# Swaps in a minibinder against ribosome-binding factor A

The target is ribosome-binding factor A from an unclassified Spiroplasma.

Target sequence: MSVQTERLQAEIMKYLGLMLNREFPNSKYMDKISIHEVRLTTDKRIAKVYYSIWLQDVNIKNVEEEIKKHSRYLRGLLAKKINTRVMPELSFEYDTALETANRIEDIIKANKQGK

Starting binder sequence: SELEEAFEFVERLLEKIRKHEEFSELAEIFDEFRREVREAKSKEEIRRALDIHLEELDEAAERISRELGNYYGIALGSILQQFMYQIVKLILSQ

Backbone model:
């Protein structure tokens, strides 16, 4: 994976994570979502955004619907913050607690392998 | 409580980060934030703890990523910053 791809993935993750907390105060779901990884597709047209929600007893389908309502708005805000020729479309994917833990470990392993 | 759930969730992530010396400073910053928030006696002290430690995480994450030649310090720092922000919002909403 190229340094340019890593940079864009990290920037999307950073700004999107902050935006959810700043743009949606007092939301039922949006400011309780944690973004744990962003993966660009090979053609860089889609950013797969992996997220979890730390609330118990939540219907994930409702969270998915809420995120989808704001997806284009969030992409627009990202386009203003990130220096890229084309901002990818956002595709959100829910992670279970186990999948979240695995993604953190994957970041650490990638660092060791990318020496 | 939601606050306890947030702290328990982030603690599992911190344990993984602490196992790796190159990222351990990020966990140390979060630990100091947690102590300051738990000891705080006013909303002002909590907001100050958030501001200080968000900035410390930014600086450490950028330095770590620069030293390693990648963006993984920034990625892990971002996760911890999201939890700092969410934890403070939970505390201030009570």
């Amino acid at each position: 994976m190229s340094v340019q791809t890593e940079r864009l993935q990290a920037e999307i993750m950073k700004y999107l994570g902050l935006m959810l907390n700043r743009e949606f105060p007092n939301s039922k779901y949006m400011d309780k979502i944690s973004i744990h990884e962003v993966r660009l597709t090979t053609d860089k047209r889609i950013a797969k955004v992996y997220y979890s929600i730390w609330l118990q007893d939540v219907n994930i389908k409702n969270v998915e619907e809420e995120i989808k309502k704001h997806s284009r708005y969030l992409r627009g805000l990202l386009a203003k913050k990130i220096n890229t020729r084309v901002m990818p479309e956002l595709s959100f994917e829910y992670d279970t607690a186990l999948e979240t833990a695995n993604r953190i470990e994957d970041i650490i392993k990638a660092n060791k392998q990318g020496k | 409580s939601e606050l306890e759930e947030a702290f328990e969730f982030v603690e599992r992530l911190l344990e993984k980060i602490r196992k790796h010396e190159e990222f351990s400073e990020l966990a140390e910053i979060f630990d100091e934030f947690r102590r300051e928030v738990r000891e705080a006696k006013s909303k002002e002290e909590i907001r100050r703890a958030l501001d200080i430690h968000l900035e410390e995480l930014d600086e450490a994450a950028e330095r770590i990523s620069r030293e390693l030649g990648n963006y993984y310090g920034i990625a892990l720092g971002s996760i911890l910053q999201q939890f700092m922000y969410q934890i403070v919002k939970l505390i201030l909403s009570q």

All structures and binding outcomes here come from computer prediction, not laboratory measurement.

## F83Q

Could you tell me whether F83Q improves affinity over the starting binder, our first reference? No, predicted affinity is about steady, and the reference stays. In the binder's helix 4, F83 rests against target W54, whereas glutamine hydrogen-bonds to target S34. The polar contact may offset the lost aromatic packing.

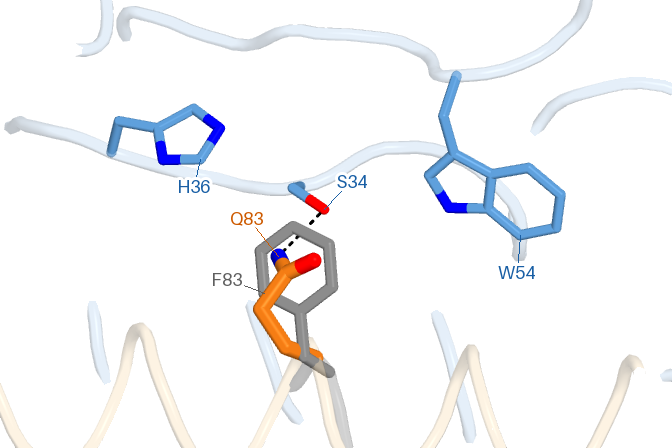
F83Q near target S34, H36 and W54, with the old side chain gray, the new one orange and target residues blue. Each close-up shows one of several predicted models, with close polar atoms joined by dashes; only those that persist from model to model count as bonds in the text.

## F83G

With F83G, does the binder become less sticky toward the target? No, it is predicted to be about equally sticky, so the reference stands. Glycine only grazes target W54, which loses binder L90 as a partner but gains binder F9. The ring at 83 seems dispensable.

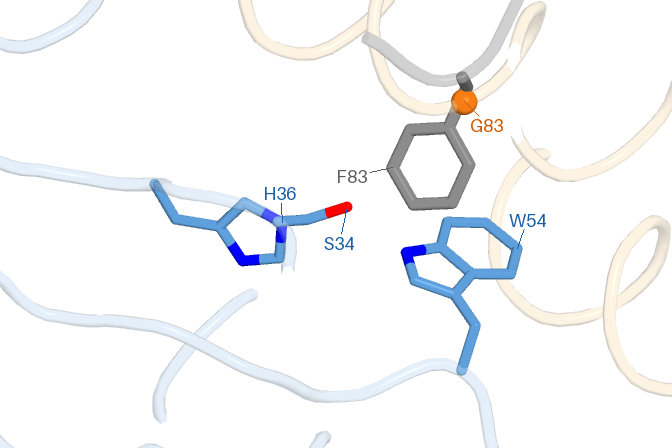
F83G beside target S34, H36 and W54.

## Q82M

Q82M: keep or toss, binding-wise? Toss; predicted binding worsens sharply. Binder Q82, in helix 4, lies against target G17 and I35 and hydrogen-bonds to the I35 backbone. Methionine lacks the amide for that bond, which may be why the mutant cannot be placed reliably on the target.

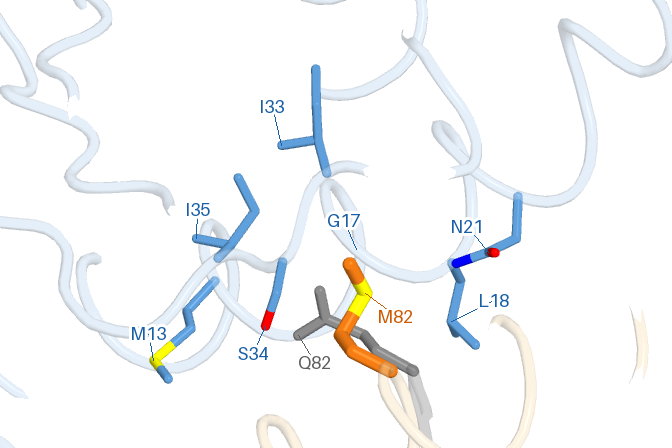
Q82M among target G17, I35 and their neighbors.

## S78R

Does S78R improve this binder's affinity? No, computed affinity drops steeply. The small serine in helix 4 sits against target K14, and the mutant has no dependable modelled arrangement. Arginine plausibly crowds the site while bringing positive charge next to a lysine.

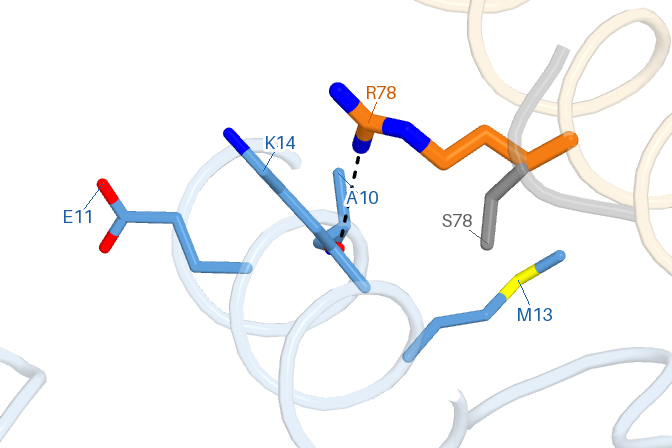
S78R facing target A10, E11, M13 and K14.

## Q82N

Does Q82N make the binder less sticky? Yes, far less, by prediction. Its placement on the target becomes uncertain. Asparagine keeps the amide but is one carbon shorter, so it may not reach the backbone of target I35. Together with Q82M, this suggests that both length and chemistry matter.

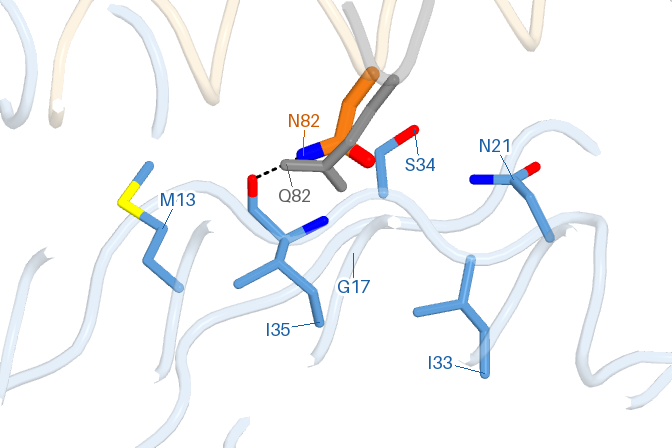
Q82N near target G17, S34 and I35.

## L13A

L13A: keep or toss? Keep; predicted binding improves, and this mutant becomes the reference. In the binder's helix 1, L13 presses on target I104, which alanine hardly reaches. Binder F83 now meets I104, and binder F9 gains contact with target W54 as binder L90 loses it. Removing bulk may let the surrounding side chains settle better.

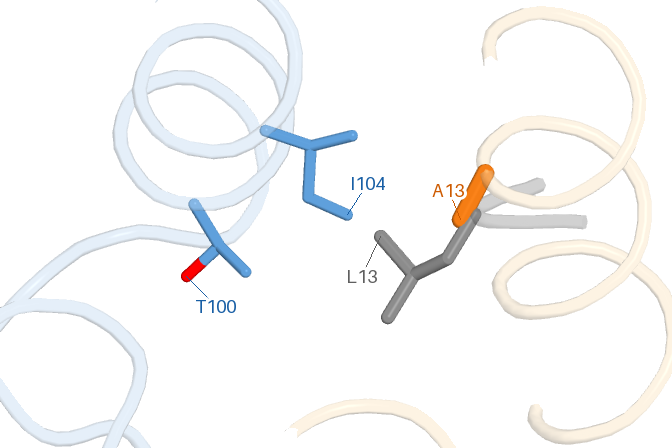
L13A beside target T100 and I104.

## E2L+F23L+D58S

Can you say whether E2L+F23L+D58S raises affinity? No, expected affinity is roughly unchanged, as is the reference. In helix 1, L2 adds target L55 to the Q56 contact that glutamate makes. Loop residue L23 holds target I108 but lets go of N111, and S58 in helix 3 gives up a faint contact with target K14. Gains and losses may cancel, or each may be minor.

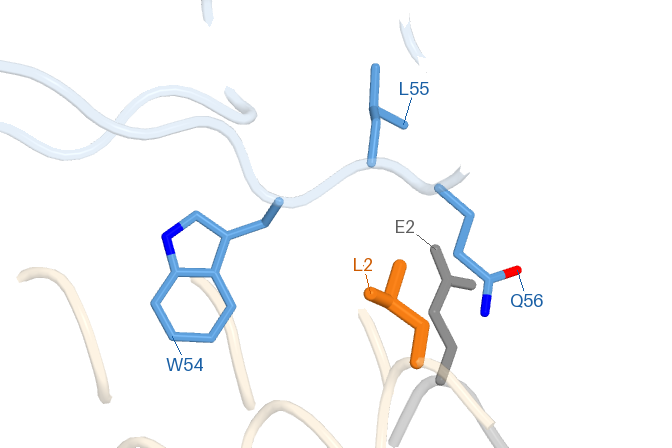
E2L next to target W54, L55 and Q56.

## D58E+L76E+Y85F

With D58E+L76E+Y85F, is the binder less sticky? Yes, it is predicted to be much less sticky. No trustworthy complex emerges. In the reference, binder D58 skims target K14, binder L76 covers target I107, and binder Y85 meets target N21 and hydrogen-bonds to R22. Putting charge against a hydrophobic surface and removing the tyrosine hydroxyl are both plausible costs, but neither is isolated.

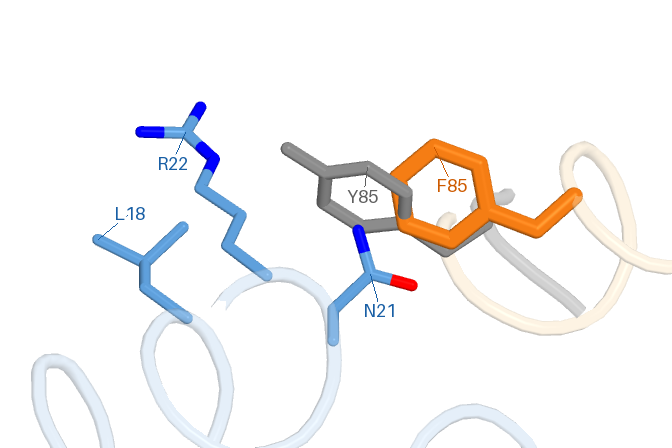
Y85F beside target L18, N21 and R22.

## H20F+E62P+F83I

H20F+E62P+F83I: keep or toss, binding-wise? Toss; modelled binding is far worse. The binder's loop residue F20 retains target I108 and K112 but lacks histidine's hydrogen bond to K112. Binder P62 forfeits a salt bridge to target K14 and may distort helix 3. Binder I83 keeps target W54 while losing H36 and I104. Any of these could contribute.

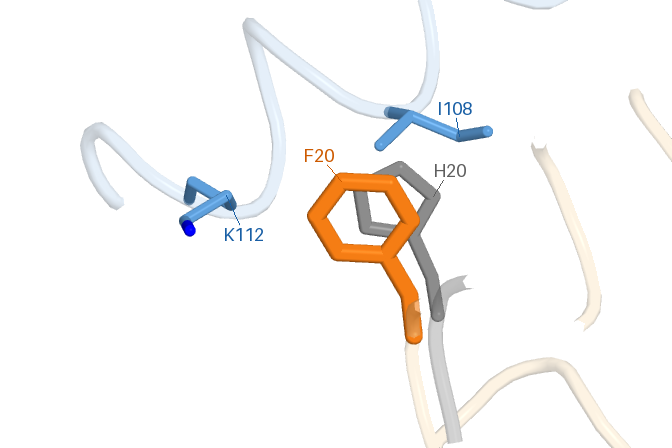
H20F against target I108 and K112.

## A75M

Would you tell me whether A75M improves affinity? Yes, predicted affinity improves greatly, and the swap joins L13A in the reference. Alanine in helix 4 scarcely reaches target M13 and I107, while methionine nestles against target A10 and M13. Its flexible, nonpolar chain probably fills spare room. Binder I74 also gains target K14, although contacts with target Q56 and H36 are lost.

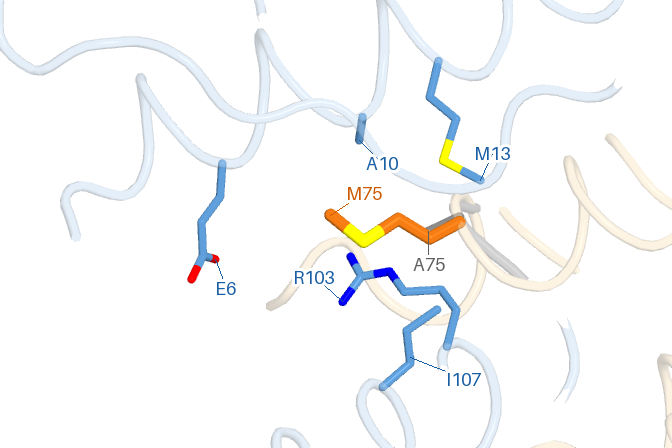
A75M among target E6, A10, M13, R103 and I107.

## L68A

Does the binder become less sticky with L68A? Yes, less sticky in the prediction. L68 in helix 3 only brushes target N111, and alanine makes no lasting contact. Elsewhere, binder I17 and L76 leave target I104, and binder F83 leaves target T100, so the leucine may support the interface indirectly.

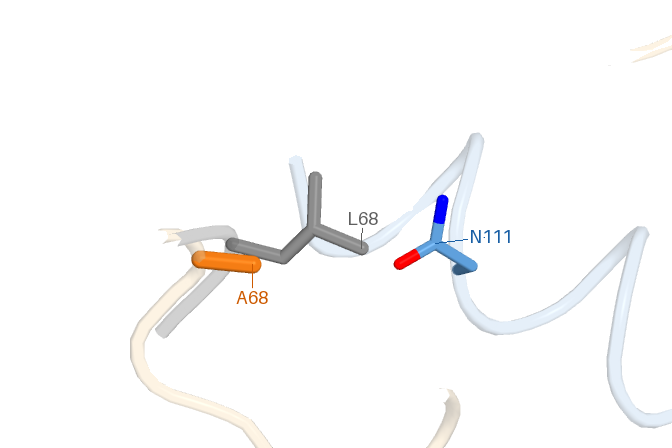
L68A near target N111.

## E5R+I17A+E62N

E5R+I17A+E62N: keep or toss? Toss; computed binding falls a long way. Binder position 5 stays at the fringe of target Q56. Trimming I17 in helix 1 removes its packing against target I104, and neutral N62 in helix 3 cannot keep the salt bridge to target K14. Both losses look costly, though their shares are unknown.

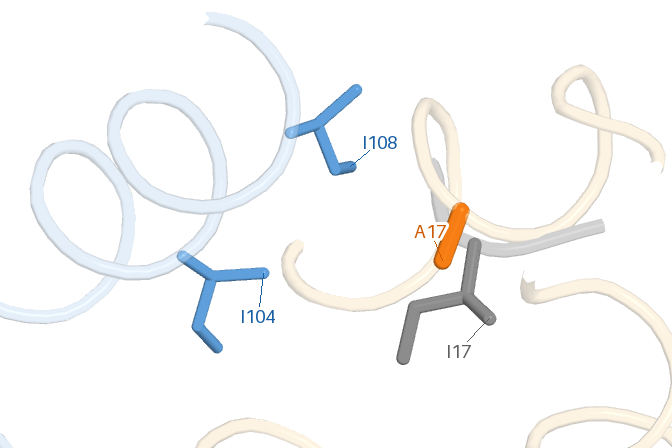
I17A beside target I104 and I108.

## Q86K

Does Q86K improve affinity for the target? No, predicted affinity drops. In helix 4, glutamine hydrogen-bonds to the backbone of target D31, while lysine bonds to target N21 and the I33 backbone. Both touch target K32 and W54. Binder K89 loses its hydrogen bonds to target N21 and D31, so the neighboring lysines may compete in this setting.

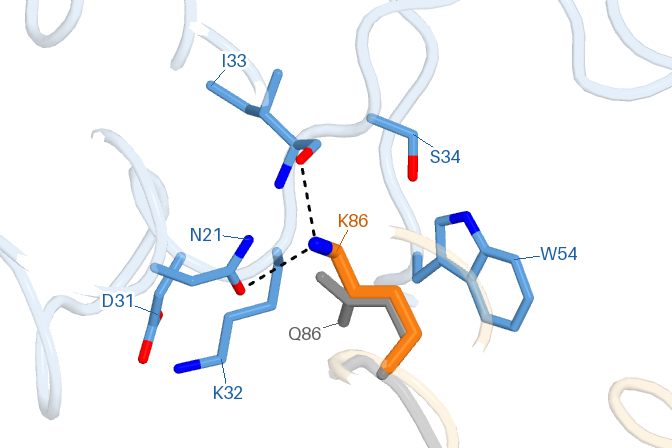
Q86K among target N21, D31, I33 and W54.

## Y72L

With Y72L, is the binder less sticky? Yes, it is expected to be. Y72 in helix 4 spans target I107, A110 and N111, whereas leucine meets target I108 and N111. Binder F23 also loses target N111, amid other shifts. The shorter side chain may cover this patch less well.

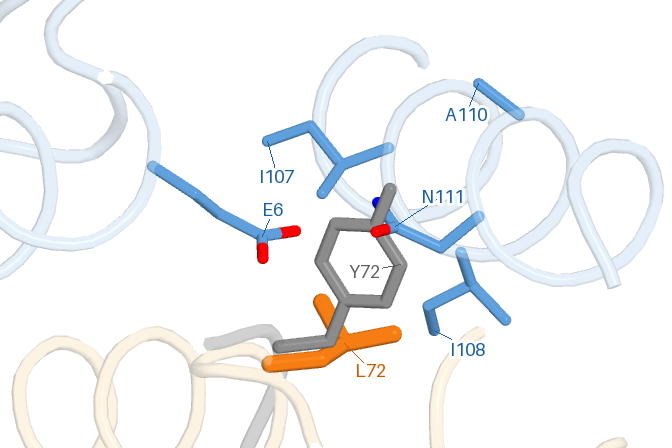
Y72L near target I107, I108, A110 and N111.

## I17F

I17F: keep or toss, binding-wise? Toss; predicted binding worsens. Either side chain reaches target I104 from helix 1, but in the mutant, binder L76, I74 and E22 lose target I104, K14 and N111 respectively. Despite gains at target Q56 and H36, the larger ring may disturb the fit.

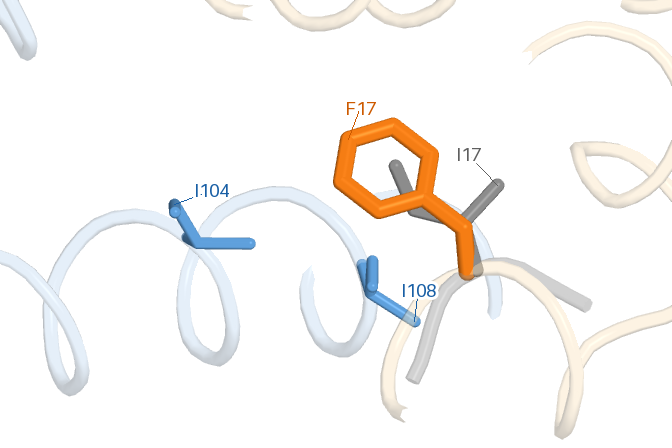
I17F beside target I104 and I108.

## F9H+Y72K+Q86K

Could you tell me whether F9H+Y72K+Q86K improves affinity? Yes, predicted affinity improves, and the mutant becomes the reference. Binder K72 keeps tyrosine's contacts with target I107, A110 and N111, adding a salt bridge to target E6 and a hydrogen bond to the K115 backbone. Binder K86 bonds to the backbone of target D31 and I33, while H9 in helix 1 largely withdraws from target W54, A97 and T100. Since Q86K alone fares worse, the gain presumably needs at least one companion swap. Y72K is a likely candidate, but it is never tried alone.

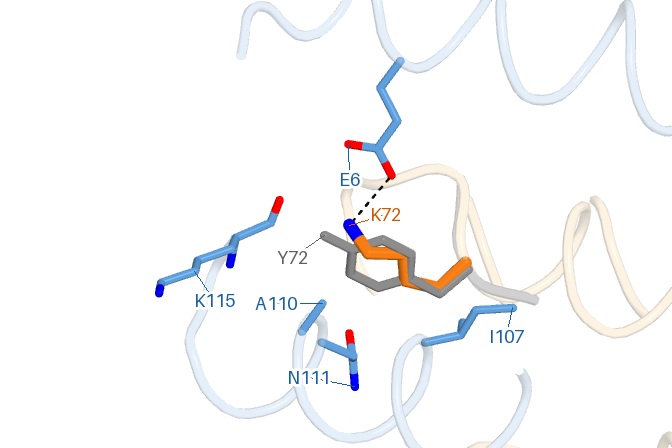
Y72K among target E6, I107, A110, N111 and K115.

## L13A+A75M+F9H+Y72K+Q86K

The best design overall carries these swaps and is predicted to bind far better than the start, with a confidently modelled interface.

Final sequence: SELEEAFEHVERALEKIRKHEEFSELAEIFDEFRREVREAKSKEEIRRALDIHLEELDEAAERISRELGNYKGIMLGSILQQFMYKIVKLILSQ

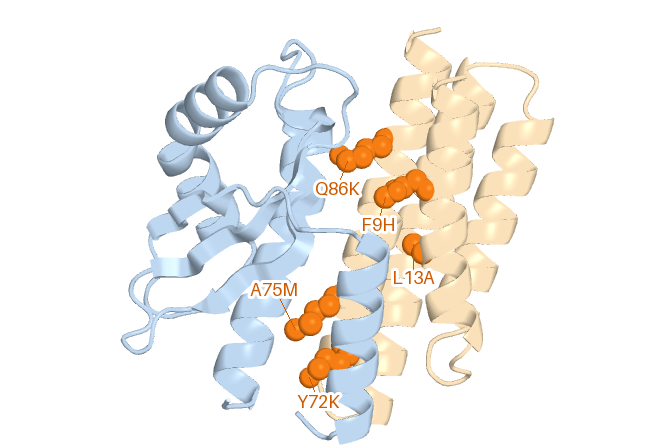
The final complex, with the target pale blue, the binder pale orange and side chains that differ from the start as orange spheres.

What does this target want from a binder? The predictions favor an interface carried by helix 4. They prefer methionine at binder position 75 against target A10 and M13, glutamine at 82 to reach the target's I35 backbone, and small serine over arginine at 78. Nonpolar binder residues I17, L76 and I79 cover the target's I104 and I107 patch, with alanine preferred to leucine at binder position 13.

Around this core, the favored design pairs opposite charges: binder E62 with target K14, binder K72 with target E6, and binder K89 with target D31. Lysines at 72 and 86 are supported only in combination with F9H. Binder position 83 tolerates glutamine or glycine.

The predictions disfavor methionine or asparagine at binder position 82, phenylalanine at 17, alanine at 68, leucine at 72 and Q86K by itself. Less certainly, because the evidence comes from combined swaps, they argue against charge at 76, alanine at 17 and giving up the acid at 62.